Q: What is the target, and where does the binder sit on it?

A: It is a negative regulator of proteolysis from Lactococcus. The binder, a nanobody, sits against a patch of helices and loops that mixes hydrophobic and charged side chains. All structures and binding effects here are computed, not measured in a laboratory.

Q: Here is the target sequence: MIKVYYRNSCNSSKQALAWFEKYNIDVEKLKINKITKTELIKTLSLSDKGLKEIVKRSNKANSKAMKQITSLKEMSFNDGITTLLEHPSLLQTPIILEGDKFLVGYNADEIRQFLPPEYRRKALR

And the starting nanobody: QVQLVESGGGLVQAEGSLRLSCLVSGDVKSLDNIGWYRQAPGKQREFVARIILDSYIIYADSVRGRFTISKDNSKKTLYLQMGSLQPEDTAVYYCRLINWGDYWGQGTQVTVSS

Structure prediction before any mutation:
């Protein structure tokens, strides 16, 4: 089952959800505040990335969020994970997970990894 | 002010074993997200193994079952036990500490002769 962790005010989240609807792919839609420690760690393990890559870009500036992001840079990895779970508004959305597949943010090429095998077989014939 | 120094590389015959070490020094409390990467001549650097938060261990498919990653937080040292070595494992092996961004060691050469 594909899980899509999203935020209503996020254009990338809207794009991802619209893409799944367009292809009639059923997903579990979850607000970003429902993400668990295990799922966040799995995302980071699959992405080969540090905390920087899963946090909102600073150009979406809210002064409170900027202070929190700045403090994340000084934290241990474990403390940073705890902070993000307590303040999920700092996370980049969407976060999309299915087994060993993942995507953070919207990418029109990478999201195709979630197409069912039957779509790929149709394309070949 | 974080430095990573790999050691334990060398020349070994096929089917042999080596143990790599990576000493992390500087302003680091624990090795929360740390791993091994390698670069063979003429190839891009590739992932080998990583430990996240003491319990999440990931291996590249090419080394799973042959290599074992471990660490000692008190010694600030990361290890890679390499077994059943093959000539294609020949590479410079790098230690990488990942937090907000990342820190890299300078690498240690592993050469596996047939």
């Amino acid at each position: 089952m594909i899980k899509v962790y999203y935020r209503n005010s996020c254009n990338s989240s809207k794009q991802a959800l619209a893409w799944f609807e367009k292809y009639n792919i059923d997903v579990e839609k979850l607000k970003i505040n429902k993400i668990t420690k295990t799922e966040l760690i799995k995302t980071l393990s699959l992405s080969d990335k540090g905390l920087k890559e899963i946090v909102k870009r600073s150009n979406k500036a809210n002064s409170k969020a900027m202070k929190q992001i700045t403090s994340l840079k000084e934290m241990s990895f474990n403390d940073g994970i705890t902070t993000l779970l307590e303040h999920p508004s700092l996370l980049q959305t969407p976060i999309i997970l299915e087994g060993d597949k993942f995507l953070v943010g919207y990418n029109a090429d990478e999201i195709r990894q979630f197409l069912p095998p039957e779509y790929r077989r149709k394309a070949l014939r | 002010q974080v430095q990573l120094v790999e050691s334990g590389g060398g020349l070994v015959q096929a089917e042999g074993s080596l143990r790599l070490s990576c000493l992390v020094s500087g302003d680091v409390k624990s090795l929360d997200n740390i791993g091994w990467y390698r670069q063979a001549p003429g190839k891009q650097r590739e992932f080998v193994a990583r430990i996240i938060l003491d319990s999440y261990i990931i291996y590249a498919d090419s080394v799973r079952g042959r290599f074992t990653i471990s660490k000692d937080n008190s010694k600030k040292t990361l290890y890679l036990q390499m077994g059943s070595l093959q000539p294609e494992d020949t590479a410079v092996y790098y230690c990488r500490l990942i937090n907000w961004g990342d820190y890299w060691g300078q690498g240690t050469q592993v050469t596996v002769s047939s």

Numbering is sequential along each chain, and every mutation is in the nanobody. Each round is compared with the best design so far, the parent sequence. What comes of aspartate 32 to glutamate, asparagine 33 to serine and isoleucine 98 to threonine?

A: The variant is far inferior by the score. In the parent sequence, Asp32 in CDR1 hydrogen-bonds to the backbone of target Phe77 and Asn78, while binder Asn33 rests against Phe77 and binder Ile98 against target Lys49. A longer acid might overshoot those backbone groups, but the variant has no reliable pose to confirm it.

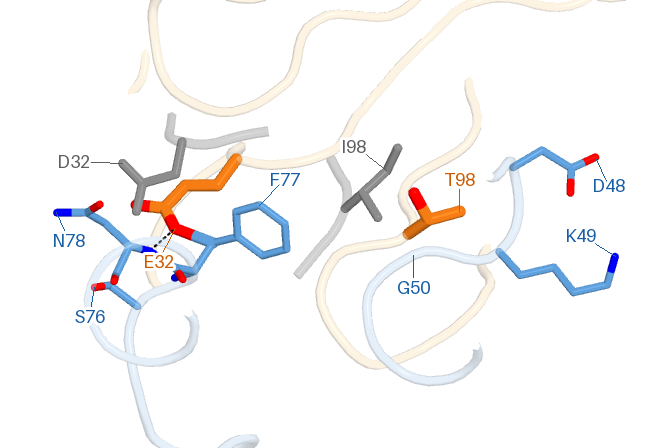
Aspartate 32 to glutamate and isoleucine 98 to threonine near target Lys49, Phe77 and Asn78, with old side chains gray, new ones orange and target residues blue. Each close-up shows one of several predicted models, with close polar atoms joined by dashes; the text counts only contacts that most of the models share.

Q: What about arginine 96 to tyrosine, asparagine 99 to tryptophan and tryptophan 100 to asparagine?

A: This is predicted to be very harmful. In CDR3, Arg96 forms a salt bridge with target Asp48, Asn99 pairs its backbone with target Leu51, and Trp100 lies among target Leu51, Lys52, Val55, Leu72 and Lys73. Losing the charge or the ring at those positions could explain it, though the new contacts are uncertain.

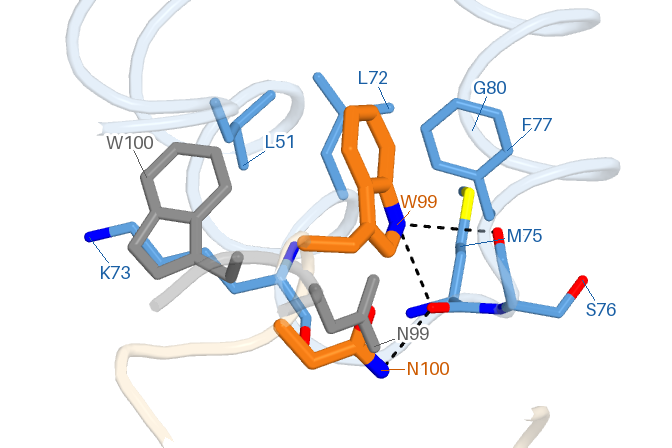
Asparagine 99 to tryptophan and tryptophan 100 to asparagine near target Leu51, Leu72 and Phe77.

Q: And arginine 50 to histidine alone?

A: By the score, it is far inferior. Arg50 in CDR2 forms a salt bridge with target Asp48 and hydrogen-bonds to the backbone of target Leu44 and Ser45. Histidine, shorter and mostly neutral, probably cannot do both jobs, and no dependable complex emerges.

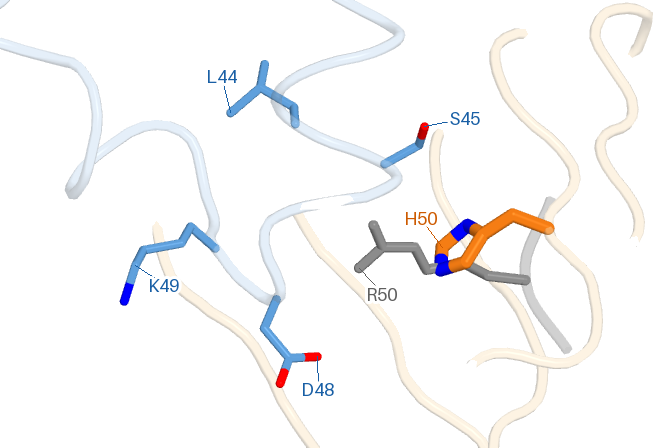
Arginine 50 to histidine near target Leu44, Ser45 and Asp48.

Q: How do asparagine 33 to leucine, isoleucine 58 to leucine and tryptophan 100 to alanine fare?

A: Together they are predicted to be strongly harmful. Binder Asn33 and Ile58 touch target Phe77 and Ser45, respectively. Alanine would largely vacate the target's hydrophobic patch around Leu51 and Leu72, which seems the likeliest cause, but the pose is unresolved and no mutation is isolated.

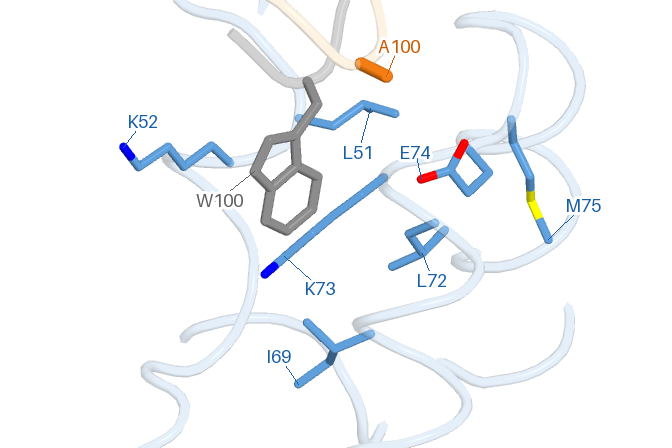
Tryptophan 100 to alanine, overlaid on the parent pose, near target Leu51, Lys52 and Leu72.

Q: What happens with aspartate 32 to serine, asparagine 33 to proline and leucine 53 to aspartate?

A: The result is far inferior by the score. Binder Leu53 lies against target Ile41, Phe77 and Asn78, largely nonpolar company for an aspartate, and proline may distort CDR1. Both ideas are inferences, since the variant cannot be placed reliably.

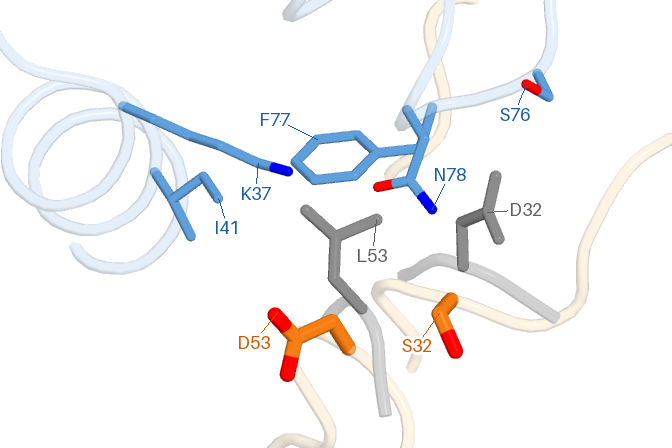
Leucine 53 to aspartate and aspartate 32 to serine near target Ile41, Phe77 and Asn78.

Q: And arginine 50 to tyrosine, tyrosine 56 to tryptophan and tryptophan 100 to glutamine?

A: They are predicted to be very harmful. The binder gives up the charge facing target Asp48 and the large ring beside target Leu72, while enlarging the ring on target Ile41. With no trustworthy pose, the blame cannot be divided.

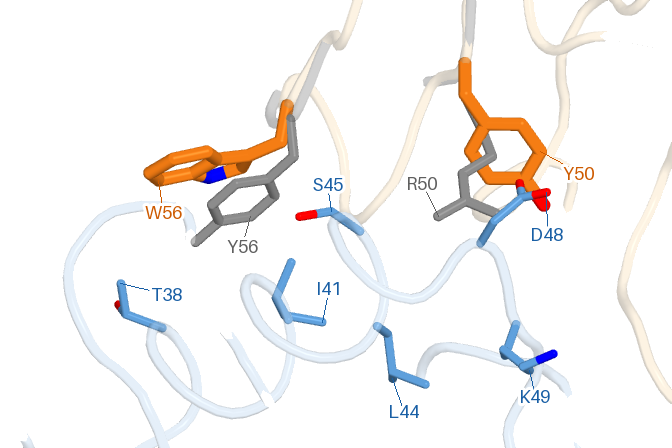
Tyrosine 56 to tryptophan and arginine 50 to tyrosine, overlaid on the parent pose, near target Ile41, Ser45 and Asp48.

Q: What does arginine 50 to glycine do?

A: It leaves the design far inferior by the score. Glycine has no side chain to reach target Asp48 or the nearby backbone, and the pose becomes uncertain. Along with histidine, it suggests that this parent sequence depends on the polar contacts of Arg50.

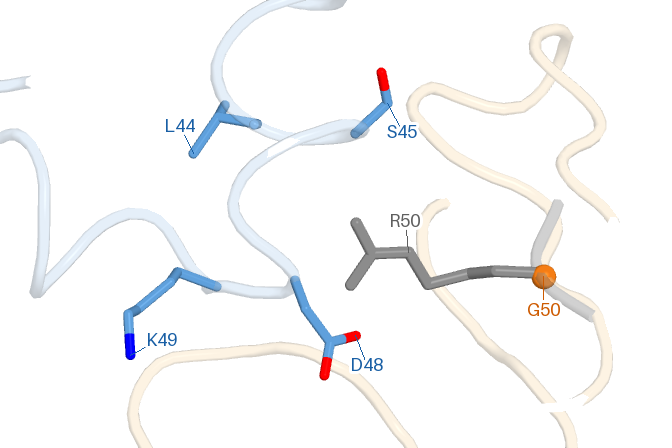
Arginine 50 to glycine, overlaid on the parent pose, near target Leu44, Ser45 and Asp48.

Q: How about tyrosine 56 to tryptophan, isoleucine 98 to leucine and asparagine 99 to glutamine?

A: This round is predicted to be helpful, and the variant becomes the parent sequence. Binder Trp56 reaches target Thr38 and Lys42 as well as Ile41. Leu98 still touches target Lys49, and Gln99 keeps the backbone bond to target Leu51, which needs no particular side chain. Binder Trp100 gains a backbone bond to Leu51 too, while binder Leu53 leaves target Phe77. The broader ring may contribute, but the credit belongs to the set.

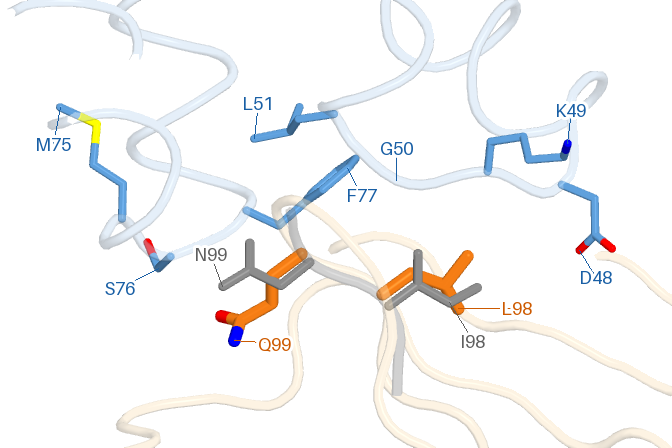
Asparagine 99 to glutamine and isoleucine 98 to leucine near target Lys49, Leu51 and Phe77.

Q: What follows from leucine 53 to threonine?

A: It is superior by the score and is carried forward. Leu53 by now touches only target Asn78, whereas threonine meets Phe77 too. Binder Lys29 settles against target Met75 and Ser76, and binder Ser30 hydrogen-bonds to the Phe77 backbone. In exchange, binder Asp32 loses its bond to Asn78, and binder Tyr37 leaves target Asp48. The smaller side chain may let CDR1 sit more favorably along this target loop.

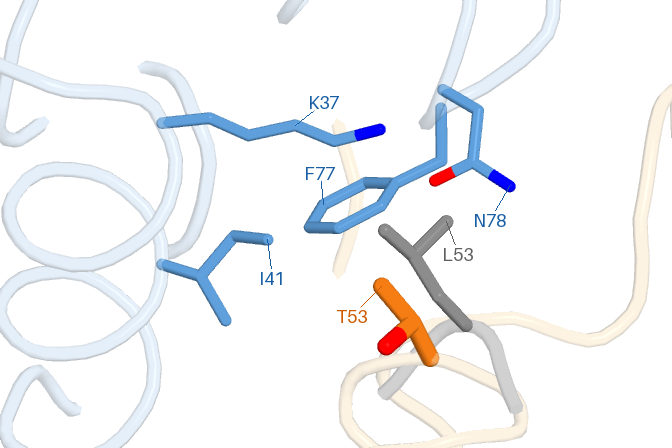
Leucine 53 to threonine near target Ile41, Phe77 and Asn78.

Q: And aspartate 32 to glutamate, threonine 53 to alanine and leucine 98 to lysine?

A: That combination is predicted to be severely harmful. Binder Asp32 and Thr53 both touch target Phe77, and Leu98 lies along target Asp48, Lys49 and Gly50. Alanine offers less surface, and lysine might be repelled by Lys49, though no reliable pose shows this.

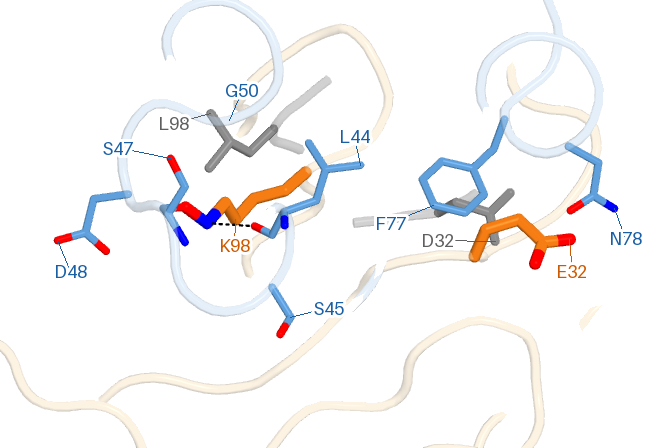
Leucine 98 to lysine and aspartate 32 to glutamate near target Asp48, Gly50 and Phe77.

Q: What of isoleucine 52 to glycine, isoleucine 58 to leucine and leucine 98 to alanine?

A: By the score, the variant is much inferior. Binder Ile52 contacts target Ile41, Ser45 and Phe77, whereas binder Ile58 only grazes Ser45. The new arrangement is unclear, but trimming positions 52 and 98 plausibly removes too much nonpolar surface.

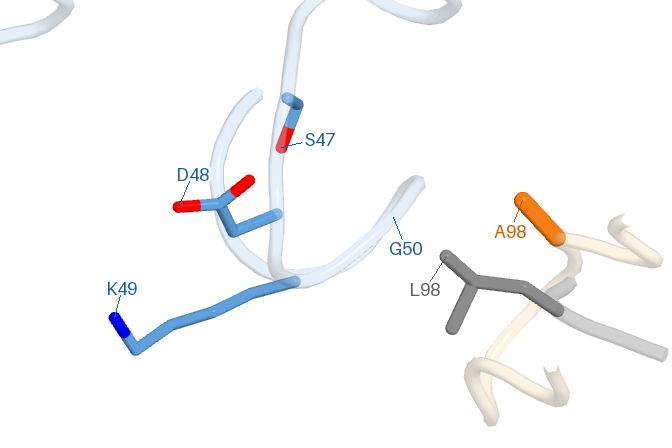
Leucine 98 to alanine near target Asp48, Lys49 and Gly50.

Q: How do aspartate 32 to tyrosine, isoleucine 58 to phenylalanine and leucine 98 to phenylalanine compare?

A: They are predicted to be very harmful. These positions face target Phe77, Ser45 and the loop around Lys49, respectively. Rigid aromatic rings may crowd surfaces that smaller residues fit, although their placement is unresolved.

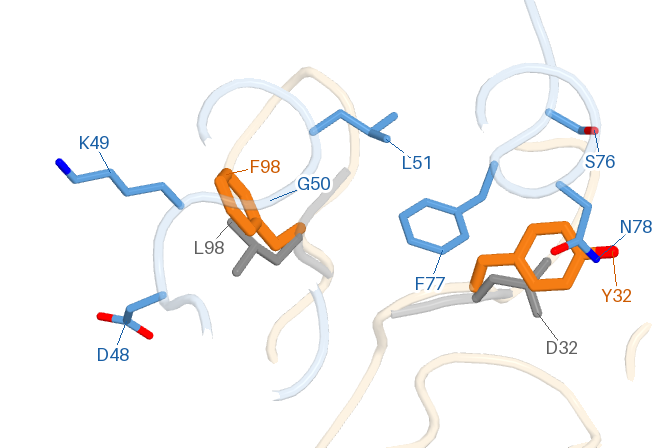
Leucine 98 to phenylalanine and aspartate 32 to tyrosine, overlaid on the parent pose, near target Lys49 and Phe77.

Q: And arginine 50 to glutamine, arginine 96 to histidine and leucine 98 to phenylalanine?

A: This set is far inferior by the score. Binder Arg50 now bonds to the backbone of target Leu44, Ser45 and Ser47, while binder Arg96 holds target Asp48 by a salt bridge and a bond to its backbone. Histidine may leave that acid unpaired, and phenylalanine may crowd the same loop. No dependable pose separates these possibilities.

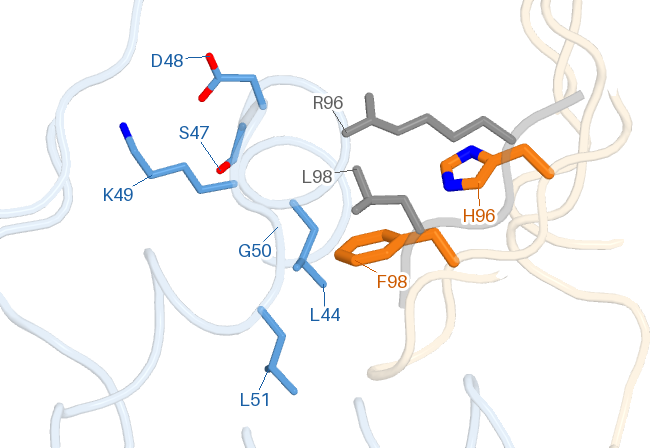
Leucine 98 to phenylalanine and arginine 96 to histidine near target Asp48, Lys49 and Gly50.

Q: What about isoleucine 52 to valine, serine 55 to aspartate and tryptophan 56 to tyrosine?

A: They are predicted to be helpful, and all three enter the parent sequence. Binder Val52 keeps target Ser45 but gives up Ile41 and Phe77. The restored Tyr56 keeps target Ile41 and trades Thr38 and Lys42 for Ser45, which binder Arg50 now also leans against. Position 55 has no lasting target contact before or after. These contacts do not readily explain the gain.

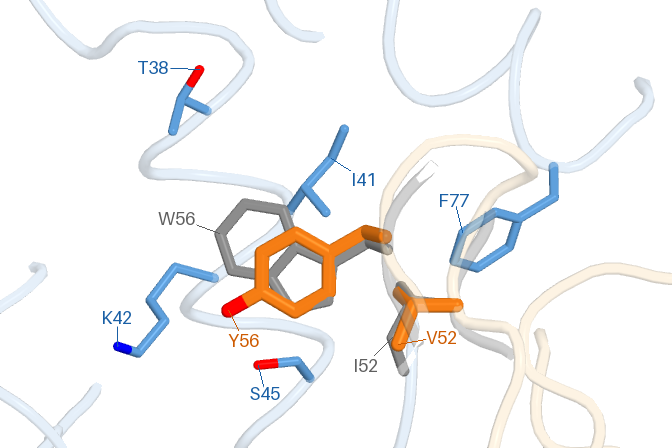
Tryptophan 56 to tyrosine and isoleucine 52 to valine near target Ile41, Lys42 and Ser45.

Q: What comes of asparagine 33 to phenylalanine, arginine 50 to serine and tyrosine 56 to tryptophan?

A: The design is far inferior by the score. Binder Asn33 adjoins target Phe77, and binder Arg50 and Tyr56 meet target Ser45. Since an earlier parent sequence accommodates Trp56, suspicion falls more on bulk at 33 or the lost arginine, but the pose is too uncertain to say.

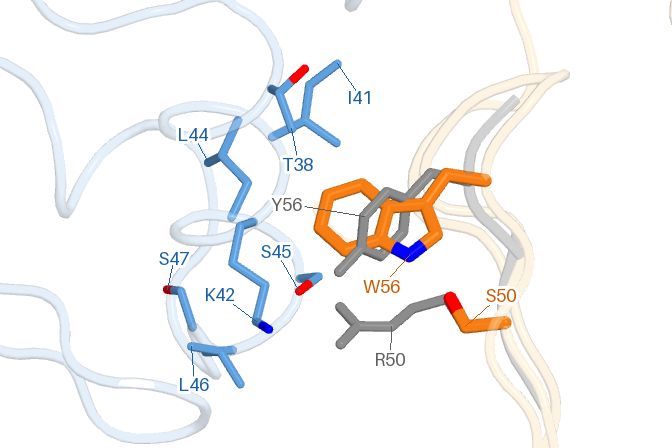
Tyrosine 56 to tryptophan and arginine 50 to serine, overlaid on the parent pose, near target Ile41 and Ser45.

Q: And arginine 50 to serine by itself?

A: It is predicted to be harmless, with no real gain, so the parent sequence stays. Ser50 makes no steady target contact, binder Tyr56 leaves target Ser45, and binder Val52 picks up target Ile41. Arg50 may matter less than at the start because it no longer pairs with target Asp48. Serine alone therefore does not explain the previous round.

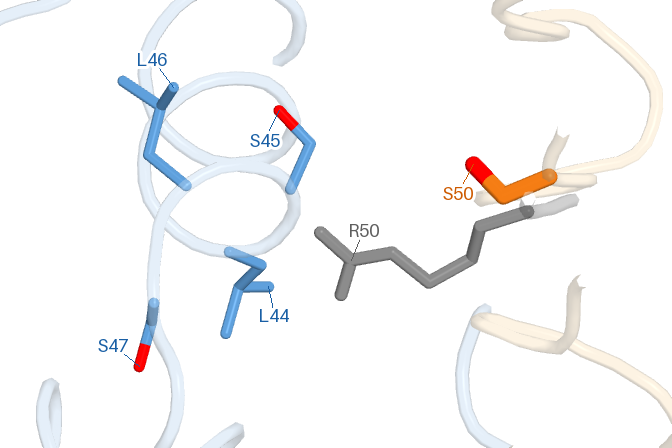
Arginine 50 to serine near target Leu44, Ser45 and Ser47.

Q: How do valine 52 to phenylalanine, tyrosine 56 to methionine and tryptophan 100 to phenylalanine fare?

A: The variant is inferior by the score. Binder Phe52 spreads over target Ile41, Leu44, Ser45 and Phe77, but Met56 only brushes target Ile41 and Ser45. Phe100 stays in its patch, exchanging target Val55 for Ile69. Binder Ser30 gains target Ser76, while binder Arg50 and Thr53 stop resting against Ser45 and Phe77, respectively. The bulk at 52 may displace its neighbors, or the replacements at 56 and 100 may fit less well.

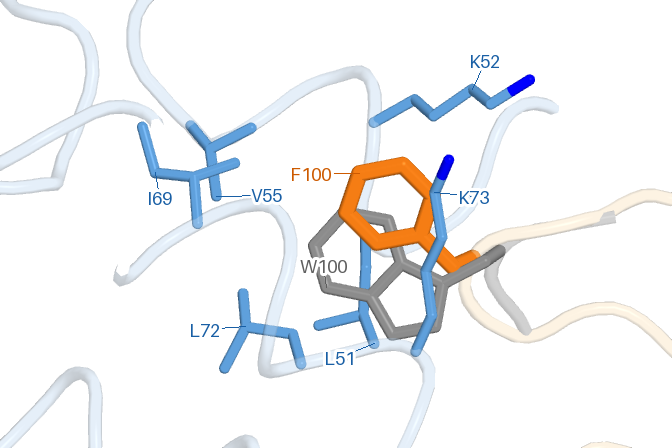
Tryptophan 100 to phenylalanine near target Leu51, Val55, Ile69 and Leu72.

Q: What does arginine 50 to glutamine do alone?

A: It is about level by the score and is not kept. Gln50 merely skims target Ser45, without arginine's bond to its backbone, and binder Tyr56 loses Ser45 too. As with serine, those contacts appear dispensable in this parent sequence.

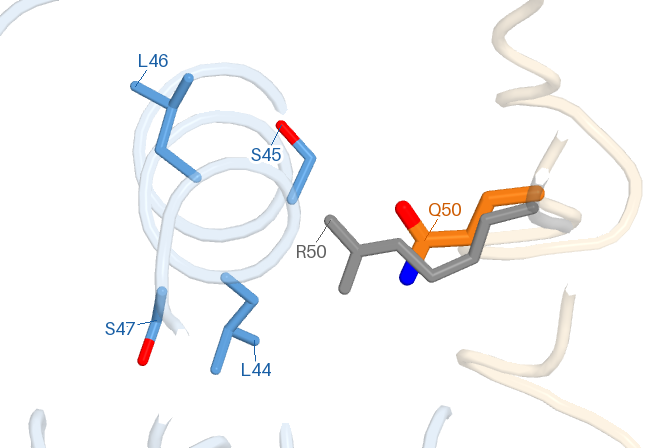
Arginine 50 to glutamine near target Leu44, Ser45 and Ser47.

Q: Which design is best overall?

A: The one from round 14, far superior to the start by the score. It carries isoleucine 52 to valine, leucine 53 to threonine, serine 55 to aspartate, isoleucine 98 to leucine and asparagine 99 to glutamine, and its interface is predicted with confidence.

Its sequence is: QVQLVESGGGLVQAEGSLRLSCLVSGDVKSLDNIGWYRQAPGKQREFVARIVTDDYIIYADSVRGRFTISKDNSKKTLYLQMGSLQPEDTAVYYCRLLQWGDYWGQGTQVTVSS

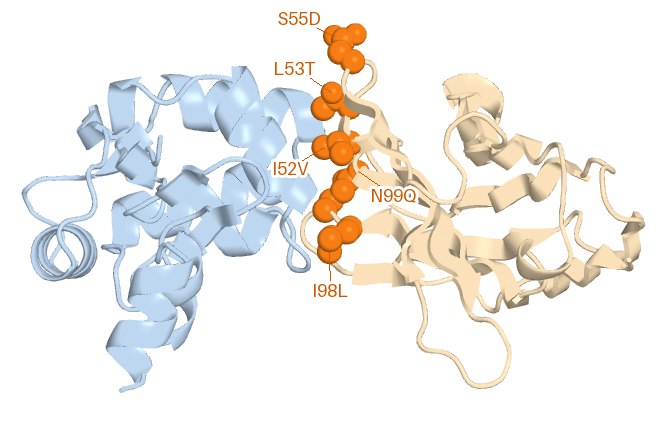
The whole final complex, with the target pale blue, the binder pale orange and side chains that differ from the start as orange spheres.

Q: So what does this target want from a binder?

A: The predictions favor a CDR3 with a large aromatic, Trp100, against target Leu51, Val55 and Leu72, and a positive charge, Arg96, facing target Asp48. Between them, aliphatic Leu98 follows the target loop, and position 99 pairs its backbone with target Leu51.

Around target Phe77, they favor the binder's compact, polar Ser30, Asp32, Asn33 and Thr53, with threonine the only mutation predicted to help on its own. The target helix bearing Ile41 and Ser45 suits a modest aliphatic residue at binder position 52 and an aromatic at 56. Binder Arg50 appears important in the starting design, yet serine or glutamine can replace it in the final one.

The predictions disfavor shrinking Trp100, removing the charge at 96, putting lysine or alanine at 98, and adding rings at 32, 33, 52 or 98. Each of those warnings comes from combined mutations, so none is established for a position alone.